# Shaping a nanobody against a DUF4242 domain

A tryptophan on a β-strand marks the site studied here, beside a helical surface of mixed charged and nonpolar side chains. The target was a DUF4242 domain-containing protein from Cyanobacteriota, and the binder a 125-residue nanobody. All structures were modelled, and each swap's effect was inferred by computation rather than measured.

Target sequence: MVHVVIEATYNPPLNDETMEALEKKITPCLKARNLIWIRSLISRDGRRSVCEYKAADTETVREVYRQIGINVKSAWVAEIVSPD

Starting nanobody: QVQLVESGGGSVQAGGSLRLSCAASGSVSEIYAMGWFRQAPGKEREGVAALNVRSGSTYYANSVKGRFTVSLDNAKNTVYLQMNSLKPEDTALYYCAASTVVVFRLLRPKKYEYWGQGTQVTVSA

Structure prediction before any mutation:
């Protein structure tokens, strides 16, 4: 499995209700494809996200986002470089 | 169905340490998140520390960062909360919780569907 970074946009912006709906929609998709969600960064205005997954490839993550209707700006395989 | 049993609460003087345990049973393979929450008298239940069971990622309330550590023992289906440098403000009933749905905001109590009975932690000055 590889580390995938995916950037997405939201119009209208995410709010508490749409986030909750997304939690429910995405759970079975992650389970069905053995995707592991690592973390997400969401802009304060709710219009953009950058999310990290362990996945087979970028297309697997793109398929999930397509299935649940999230607009993808980019997806790519990453190597982690961090302090300590 | 998931059942959660907390243990390890008690009384300690300020500066002391306690370790809480939460044993999960039942449909444990369905769990996505587990966390520790607390409620002091007259206050709302608040998130303390939680983890994504699948990724191992952890999240802490600002008031406990550097003092508390959440960890998971997969072999025993048990989550731990190591509480160091305890303060009187940490006095509360501590609950373990679990979710079988992905939880984006791990410290929100509303997101958790399974709860333990709670274990009391009392920190005296």

Numbering is sequential along each chain, not by an antibody scheme. Every swap was made in the binder, starting from the best design so far, called the parent sequence.

Initially, the binder's CDR1 loop met target Thr27 and Lys31, while CDR2 lay along the strand at Trp37 and Ile38. CDR3 covered the helical face and Trp37, forming salt bridges to target Asp16, Glu20 and Glu23.

## Trial 1: Arg54→Asp, Ser57→Asp, Arg108→Asn

This variant was predicted to bind far less tightly than the parent sequence, and no reliable pose emerged. Arg54 had grazed target Ile36, Ser57 had hydrogen-bonded to the Ile38 backbone, and Arg108 had paired with Asp16. Added negative charge may have suited this acidic site poorly, but no swap was isolated.

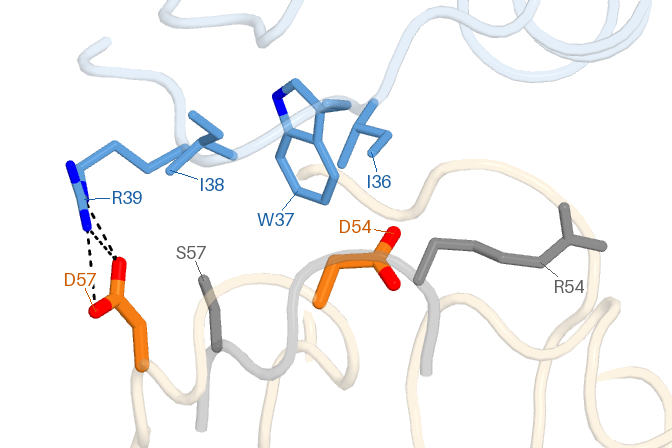
Ser57→Asp and Arg54→Asp near target Ile36, Trp37, Ile38 and Arg39, with old side chains gray, new ones orange and target residues blue. The close-ups each come from a single predicted structure, whose polar contacts are dashed; the description keeps to bonds found in a majority of the models.

## Trial 2: Tyr32→Phe

With this swap, the target was expected to be held more tightly. In CDR1, tyrosine had rested on target Thr27, whereas phenylalanine also reached Leu30 and Lys31. The tyrosine hydroxyl may have fitted poorly against this partly nonpolar patch. Phe32 entered the parent sequence.

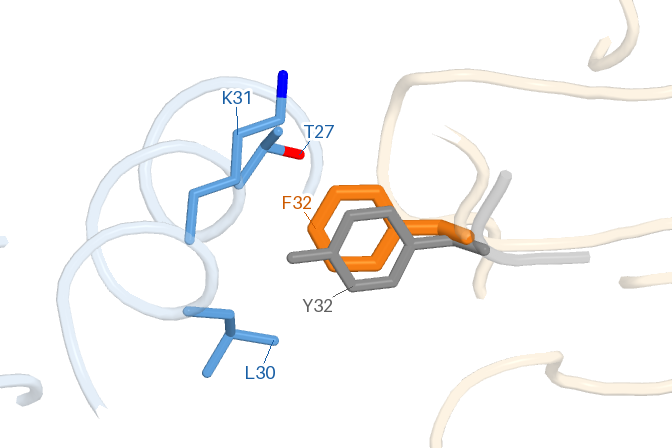
Tyr32→Phe beside target Thr27, Leu30 and Lys31.

## Trial 3: Phe104→Ile

Predicted binding fell sharply, leaving no dependable pose. Phe104, in CDR3, had nestled among target Met19, Leu22, Glu23 and Trp37, its backbone hydrogen-bonded to Glu23. Isoleucine is also hydrophobic, but its shorter, branched shape probably could not replace the flat ring.

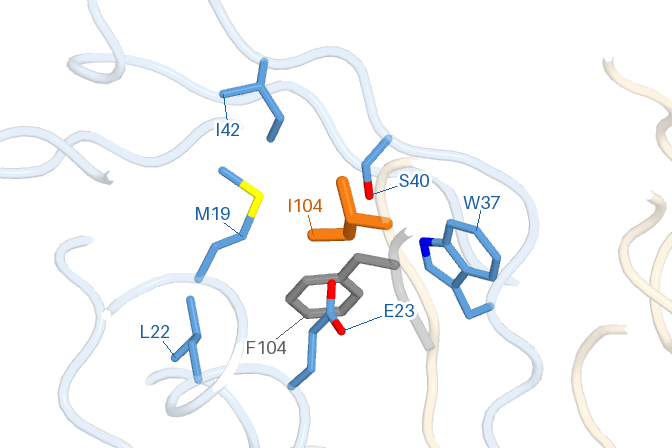
Phe104→Ile among target Met19, Leu22, Glu23, Trp37, Ser40 and Ile42.

## Trial 4: Phe104→Glu

The modelled complex was far weaker than that of the parent sequence, with no settled pose. Glutamate presumably both lost the ring's packing and brought a negative charge into largely nonpolar surroundings next to target Glu23.

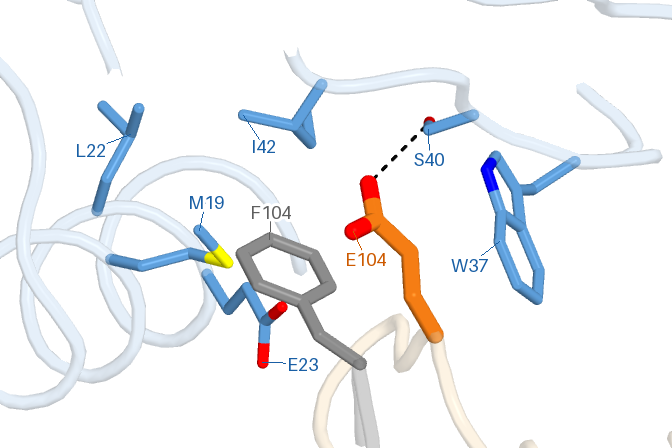
Phe104→Glu among target Met19, Leu22, Glu23, Trp37, Ser40 and Ile42.

## Trial 5: Glu30→Ala, Phe104→Ile

Adopting this pair was predicted to loosen the hold greatly, and the pose became uncertain. Alanine could not keep Glu30's salt bridge to target Lys31. However, Phe104→Ile alone had already caused a large loss, so the bridge's value remained unknown.

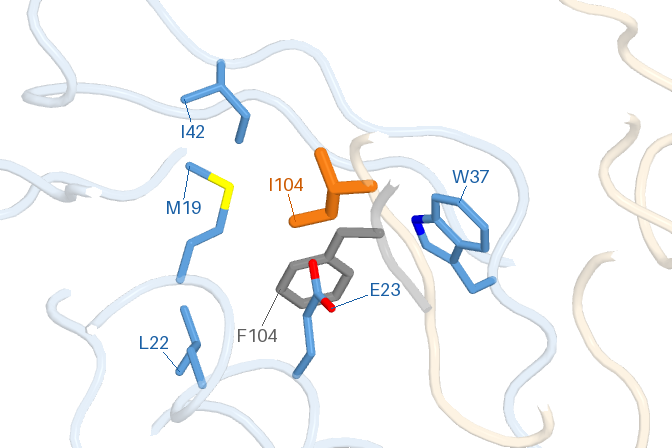
Phe104→Ile with target Met19, Leu22, Glu23, Trp37 and Ile42.

## Trial 6: Phe32→His

Binding was expected to stay about level with the parent sequence. Histidine kept the contact with target Thr27 but not Leu30 or Lys31, and binder Asn52 lost its hydrogen bond to the Trp37 backbone. The contacts did not explain why this cost so little. Phe32 stayed.

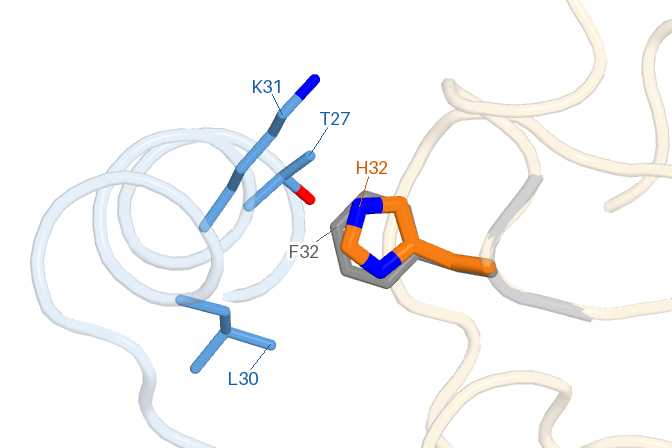
Phe32→His beside target Thr27, Leu30 and Lys31.

## Trial 7: Val102→Gly, Lys111→Ala

This variant was predicted to bind much more weakly and could not be placed with confidence. Val102 had packed against target Ile26, Thr27 and Trp37, while Lys111 had bridged Glu20 and Glu23. Lost packing, lost charge or glycine's flexibility in CDR3 could each have contributed.

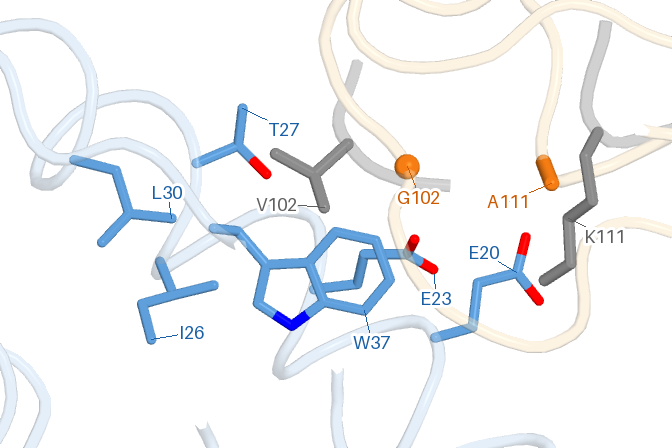
Val102→Gly and Lys111→Ala with target Glu20, Glu23, Ile26, Thr27, Leu30 and Trp37.

## Trial 8: Ser57→Gly, Thr100→Met, Lys111→Tyr

With these swaps, the modelled hold on the target tightened. Gly57 gave up the hydrogen bond to target Ile38, Met100 only brushed Thr27, and Tyr111 lay against Glu20 in place of lysine's salt bridges. Binder Val102 shifted its packing from Ile26 and Thr27 toward Glu23 and Leu30. A better-seated CDR3 may have outweighed the lost polar contacts, though no single swap could be credited. All three were carried forward.

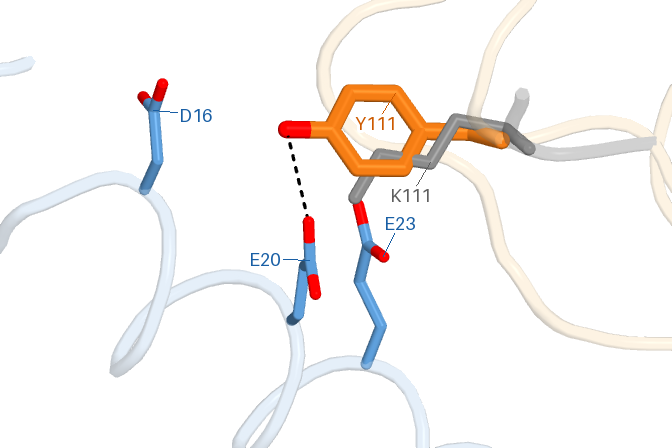
Lys111→Tyr near target Asp16, Glu20 and Glu23.

## Trial 9: Ser55→Thr, Val101→Ile, Val102→Pro

Expected binding dropped steeply, and no trustworthy pose remained. Ser55 had skimmed the target strand, and Val101 had touched Glu23 and Lys24. Proline restricts the backbone and lacks an amide hydrogen, so it may have disturbed Val102's backbone hydrogen bond to target Thr27, although the other swaps could share responsibility.

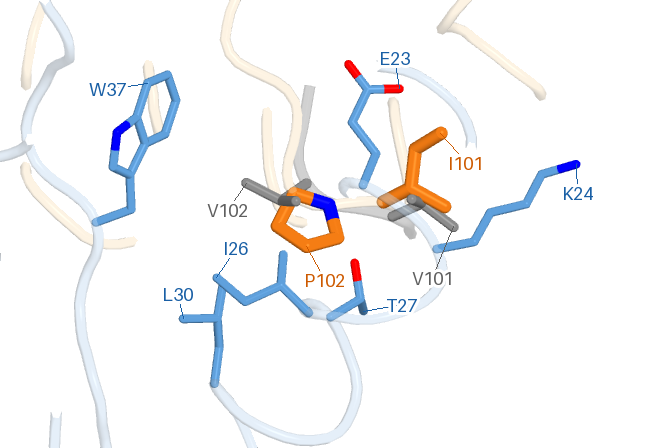
Val102→Pro and Val101→Ile overlaid on the parent pose, with target Glu23, Lys24, Ile26, Thr27, Leu30 and Trp37.

## Trial 10: Ser55→Asp, Lys110→Asp

The complex was computed to be far weaker, without a well-defined pose. Lys110 had formed a salt bridge with target Glu20, which aspartate would probably repel. Asp55 also put a charge near nonpolar Ile36, Trp37 and Ile38, and the two effects could not be separated.

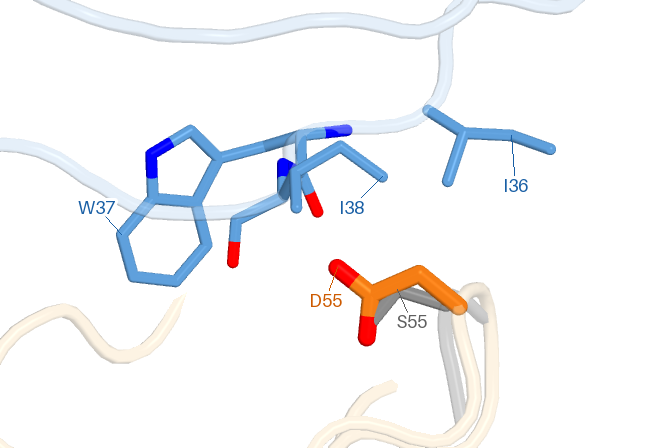
Ser55→Asp overlaid on the parent pose, beside target Ile36, Trp37 and Ile38.

## Trial 11: Asn52→Thr, Val101→Ile

With this pair, the target was predicted to be held far more weakly. Thr52 leaned on target Trp37 instead of hydrogen-bonding to its backbone, and Ile101 met Thr27 rather than Glu23 and Lys24. Binder Phe32 left the helix for Trp37, while Arg54 gained contacts with Asn34 and Ile36. Together, the swaps seemed to shift the nanobody into a poorer fit.

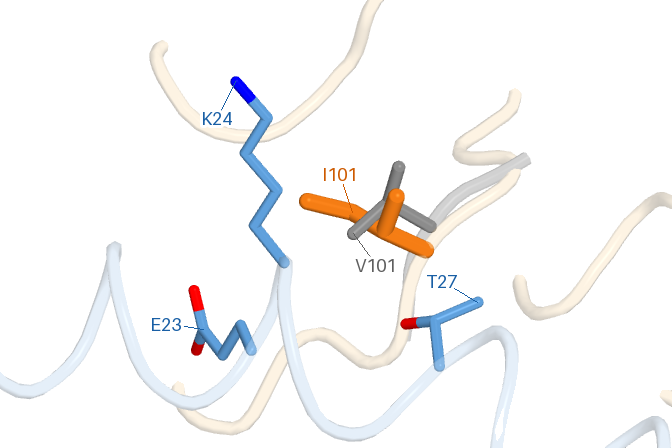
Val101→Ile near target Glu23, Lys24 and Thr27.

## Trial 12: Val103→Ile, Lys110→Asn, Tyr111→Phe

Predicted binding decreased greatly, and the binder found no convincing position. Val103 had made only glancing contact with target Glu23 and Trp37. Asn110 lacked the charge to pair with Glu20, and Phe111 offered that acidic residue no polar group. These changes plausibly hurt, but none was tested alone.

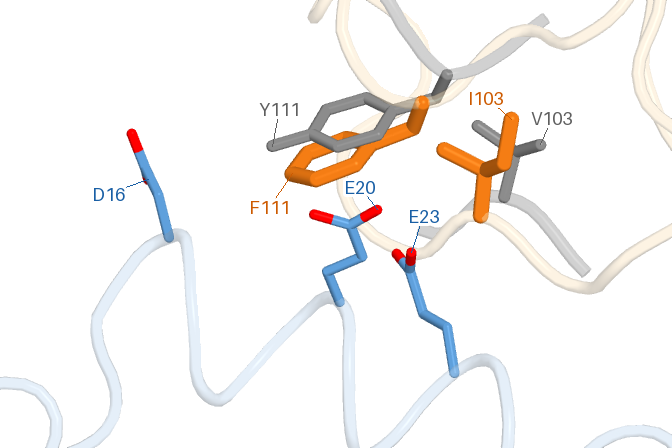
Tyr111→Phe and Val103→Ile with target Asp16, Glu20 and Glu23.

## Trial 13: Val102→Thr, Phe104→Trp

This variant was expected to bind far less tightly, and its pose was unresolved. Both original side chains had pressed against target Glu23 and Trp37. Threonine keeps valine's shape but adds polarity, while tryptophan may have been too bulky for the space phenylalanine filled. Either could have been responsible.

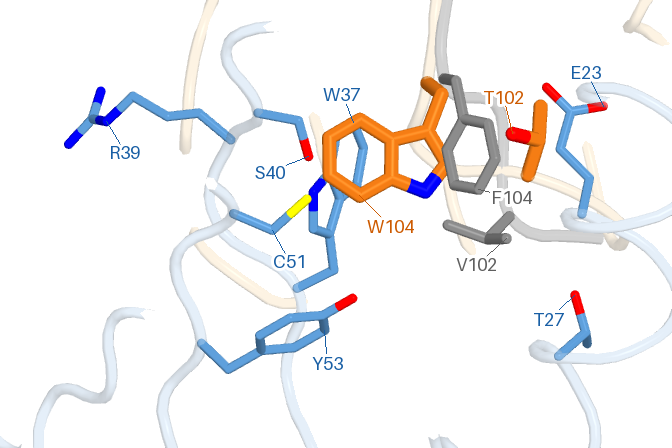
Phe104→Trp and Val102→Thr overlaid on the parent pose, with target Glu23, Thr27, Trp37, Arg39, Ser40, Cys51 and Tyr53.

## Trial 14: Phe32→Tyr, Gly57→Ser, Tyr111→Lys

Restoring these starting residues was predicted to weaken the hold. Lys111 regained its salt bridges to target Glu20 and Glu23, but Ser57 only grazed Ile38, Tyr32 missed Leu30, and binder Asn52 lost its bond to Trp37. The result agreed with the earlier preference for Phe32 over tyrosine, without isolating it.

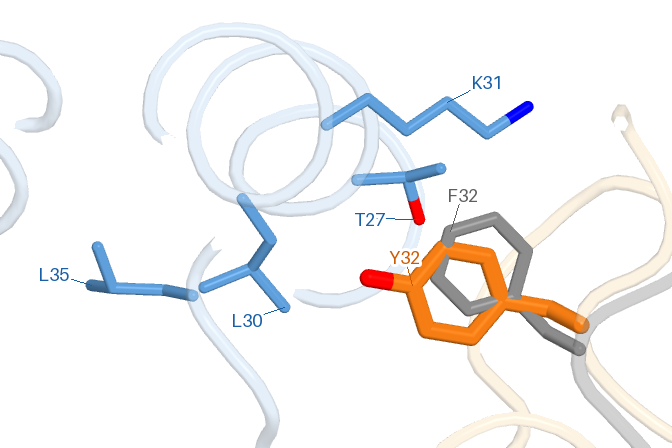
Phe32→Tyr beside target Thr27, Leu30, Lys31 and Leu35.

## Trial 15: Val102→Ala

Computed binding fell far below that of the parent sequence, with no credible pose. Valine had packed against target Glu23, Leu30 and Trp37, and alanine was probably too small to fill that space. This lone swap showed that the side chain mattered, since alanine could in principle keep the backbone bond to Thr27.

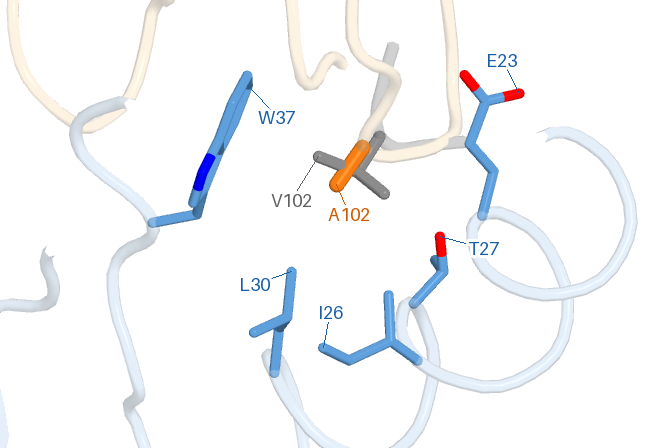
Val102→Ala overlaid on the parent pose, among target Glu23, Ile26, Thr27, Leu30 and Trp37.

## Trial 16: Val101→Met, Tyr111→Arg

This variant was predicted to bind more tightly than the parent sequence. Met101 lay against target Lys24 and Thr27, where valine had met Glu23 and Lys24. Arg111 kept tyrosine's packing on Glu20 and added salt bridges to Glu20 and Glu23. Arginine's long, charged side chain plausibly suited this acidic patch, though methionine may also have contributed. Both swaps were kept.

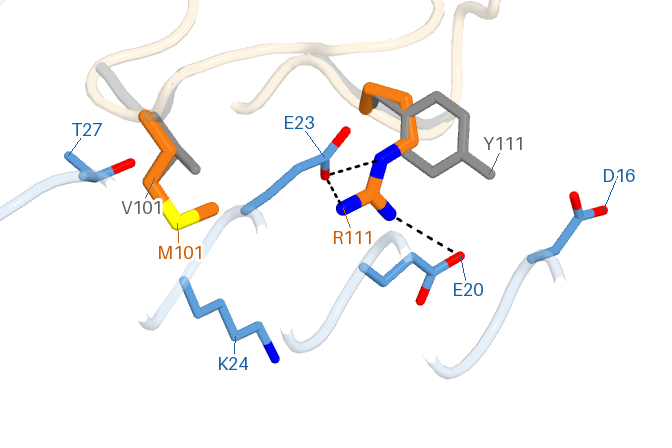
Tyr111→Arg and Val101→Met with target Asp16, Glu20, Glu23, Lys24 and Thr27.

## Trial 17: Val102→Ala, Arg111→Glu

With these swaps, the expected hold was far weaker and the pose unreliable. Glu111 would place a like charge beside target Glu20 and Glu23, but Val102→Ala had already been damaging alone, so the cost of reversing the charge was unclear.

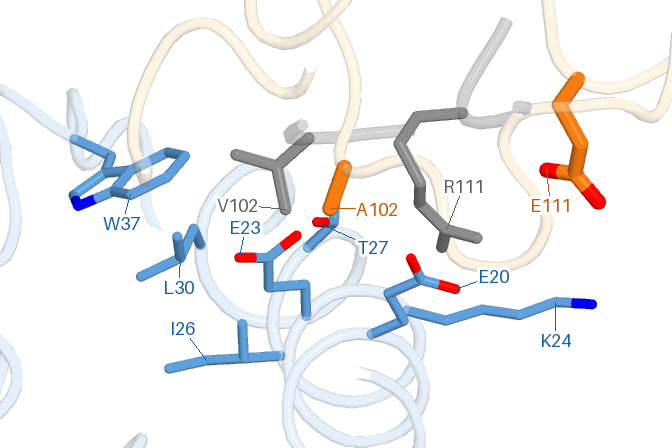
Val102→Ala and Arg111→Glu with target Glu20, Glu23, Lys24, Ile26, Thr27, Leu30 and Trp37.

## Trial 18: Phe32→Asp, Ser55→Thr, Val103→Ile

Modelled binding declined sharply, and no firm pose was found. Asp32 removed the ring that had covered target Thr27, Leu30 and Lys31. Thr55 added bulk near Ile38, as did Ile103 near Glu23 and Trp37. Any of the three might have upset the fit.

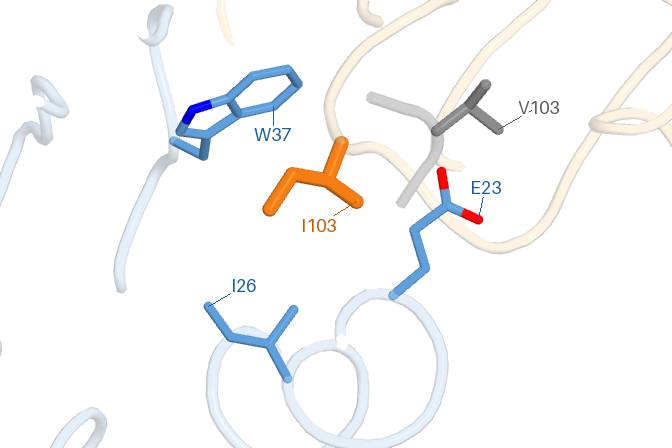
Val103→Ile overlaid on the parent pose, near target Glu23, Ile26 and Trp37.

## The resulting design

The best design came from trial 16 and differed from the start by Tyr32→Phe, Ser57→Gly, Thr100→Met, Val101→Met and Lys111→Arg. It was predicted to bind far better than the starting nanobody, with moderate confidence in the modelled interface.

Final sequence: QVQLVESGGGSVQAGGSLRLSCAASGSVSEIFAMGWFRQAPGKEREGVAALNVRSGGTYYANSVKGRFTVSLDNAKNTVYLQMNSLKPEDTALYYCAASMMVVFRLLRPKRYEYWGQGTQVTVSA

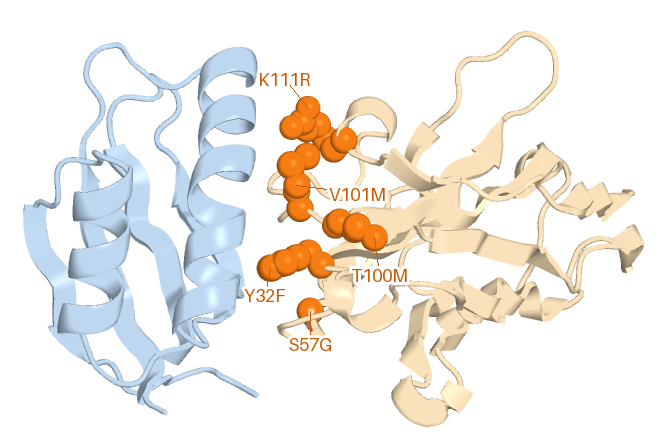
The final complex, with the target pale blue, the binder pale orange and side chains that differ from the start shown as orange spheres.

## What this target asks of a binder

Above all, the predictions favored closely fitted nonpolar side chains in CDR3: phenylalanine at binder position 104, against target Met19, Leu22 and Trp37, and valine at 102, against Leu30 and Trp37. Their backbones also hydrogen-bonded to target Glu23 and Thr27, respectively. At binder position 32, phenylalanine was preferred to tyrosine, with histidine about equally acceptable.

Around this core, the best model placed binder Arg105, Arg108, Lys110 and Arg111 against target Asp16, Glu20 and Glu23. It also laid binder Met101 along the helix, paired Glu30 with target Lys31 and bonded Asn52 to the Trp37 backbone. The evidence for these was weaker, since none was varied alone.

The predictions argued most clearly against shrinking Val102 or replacing Phe104 with a branched or acidic residue. More tentatively, they disfavored acidic swaps in CDR2 or facing the target's acidic patch.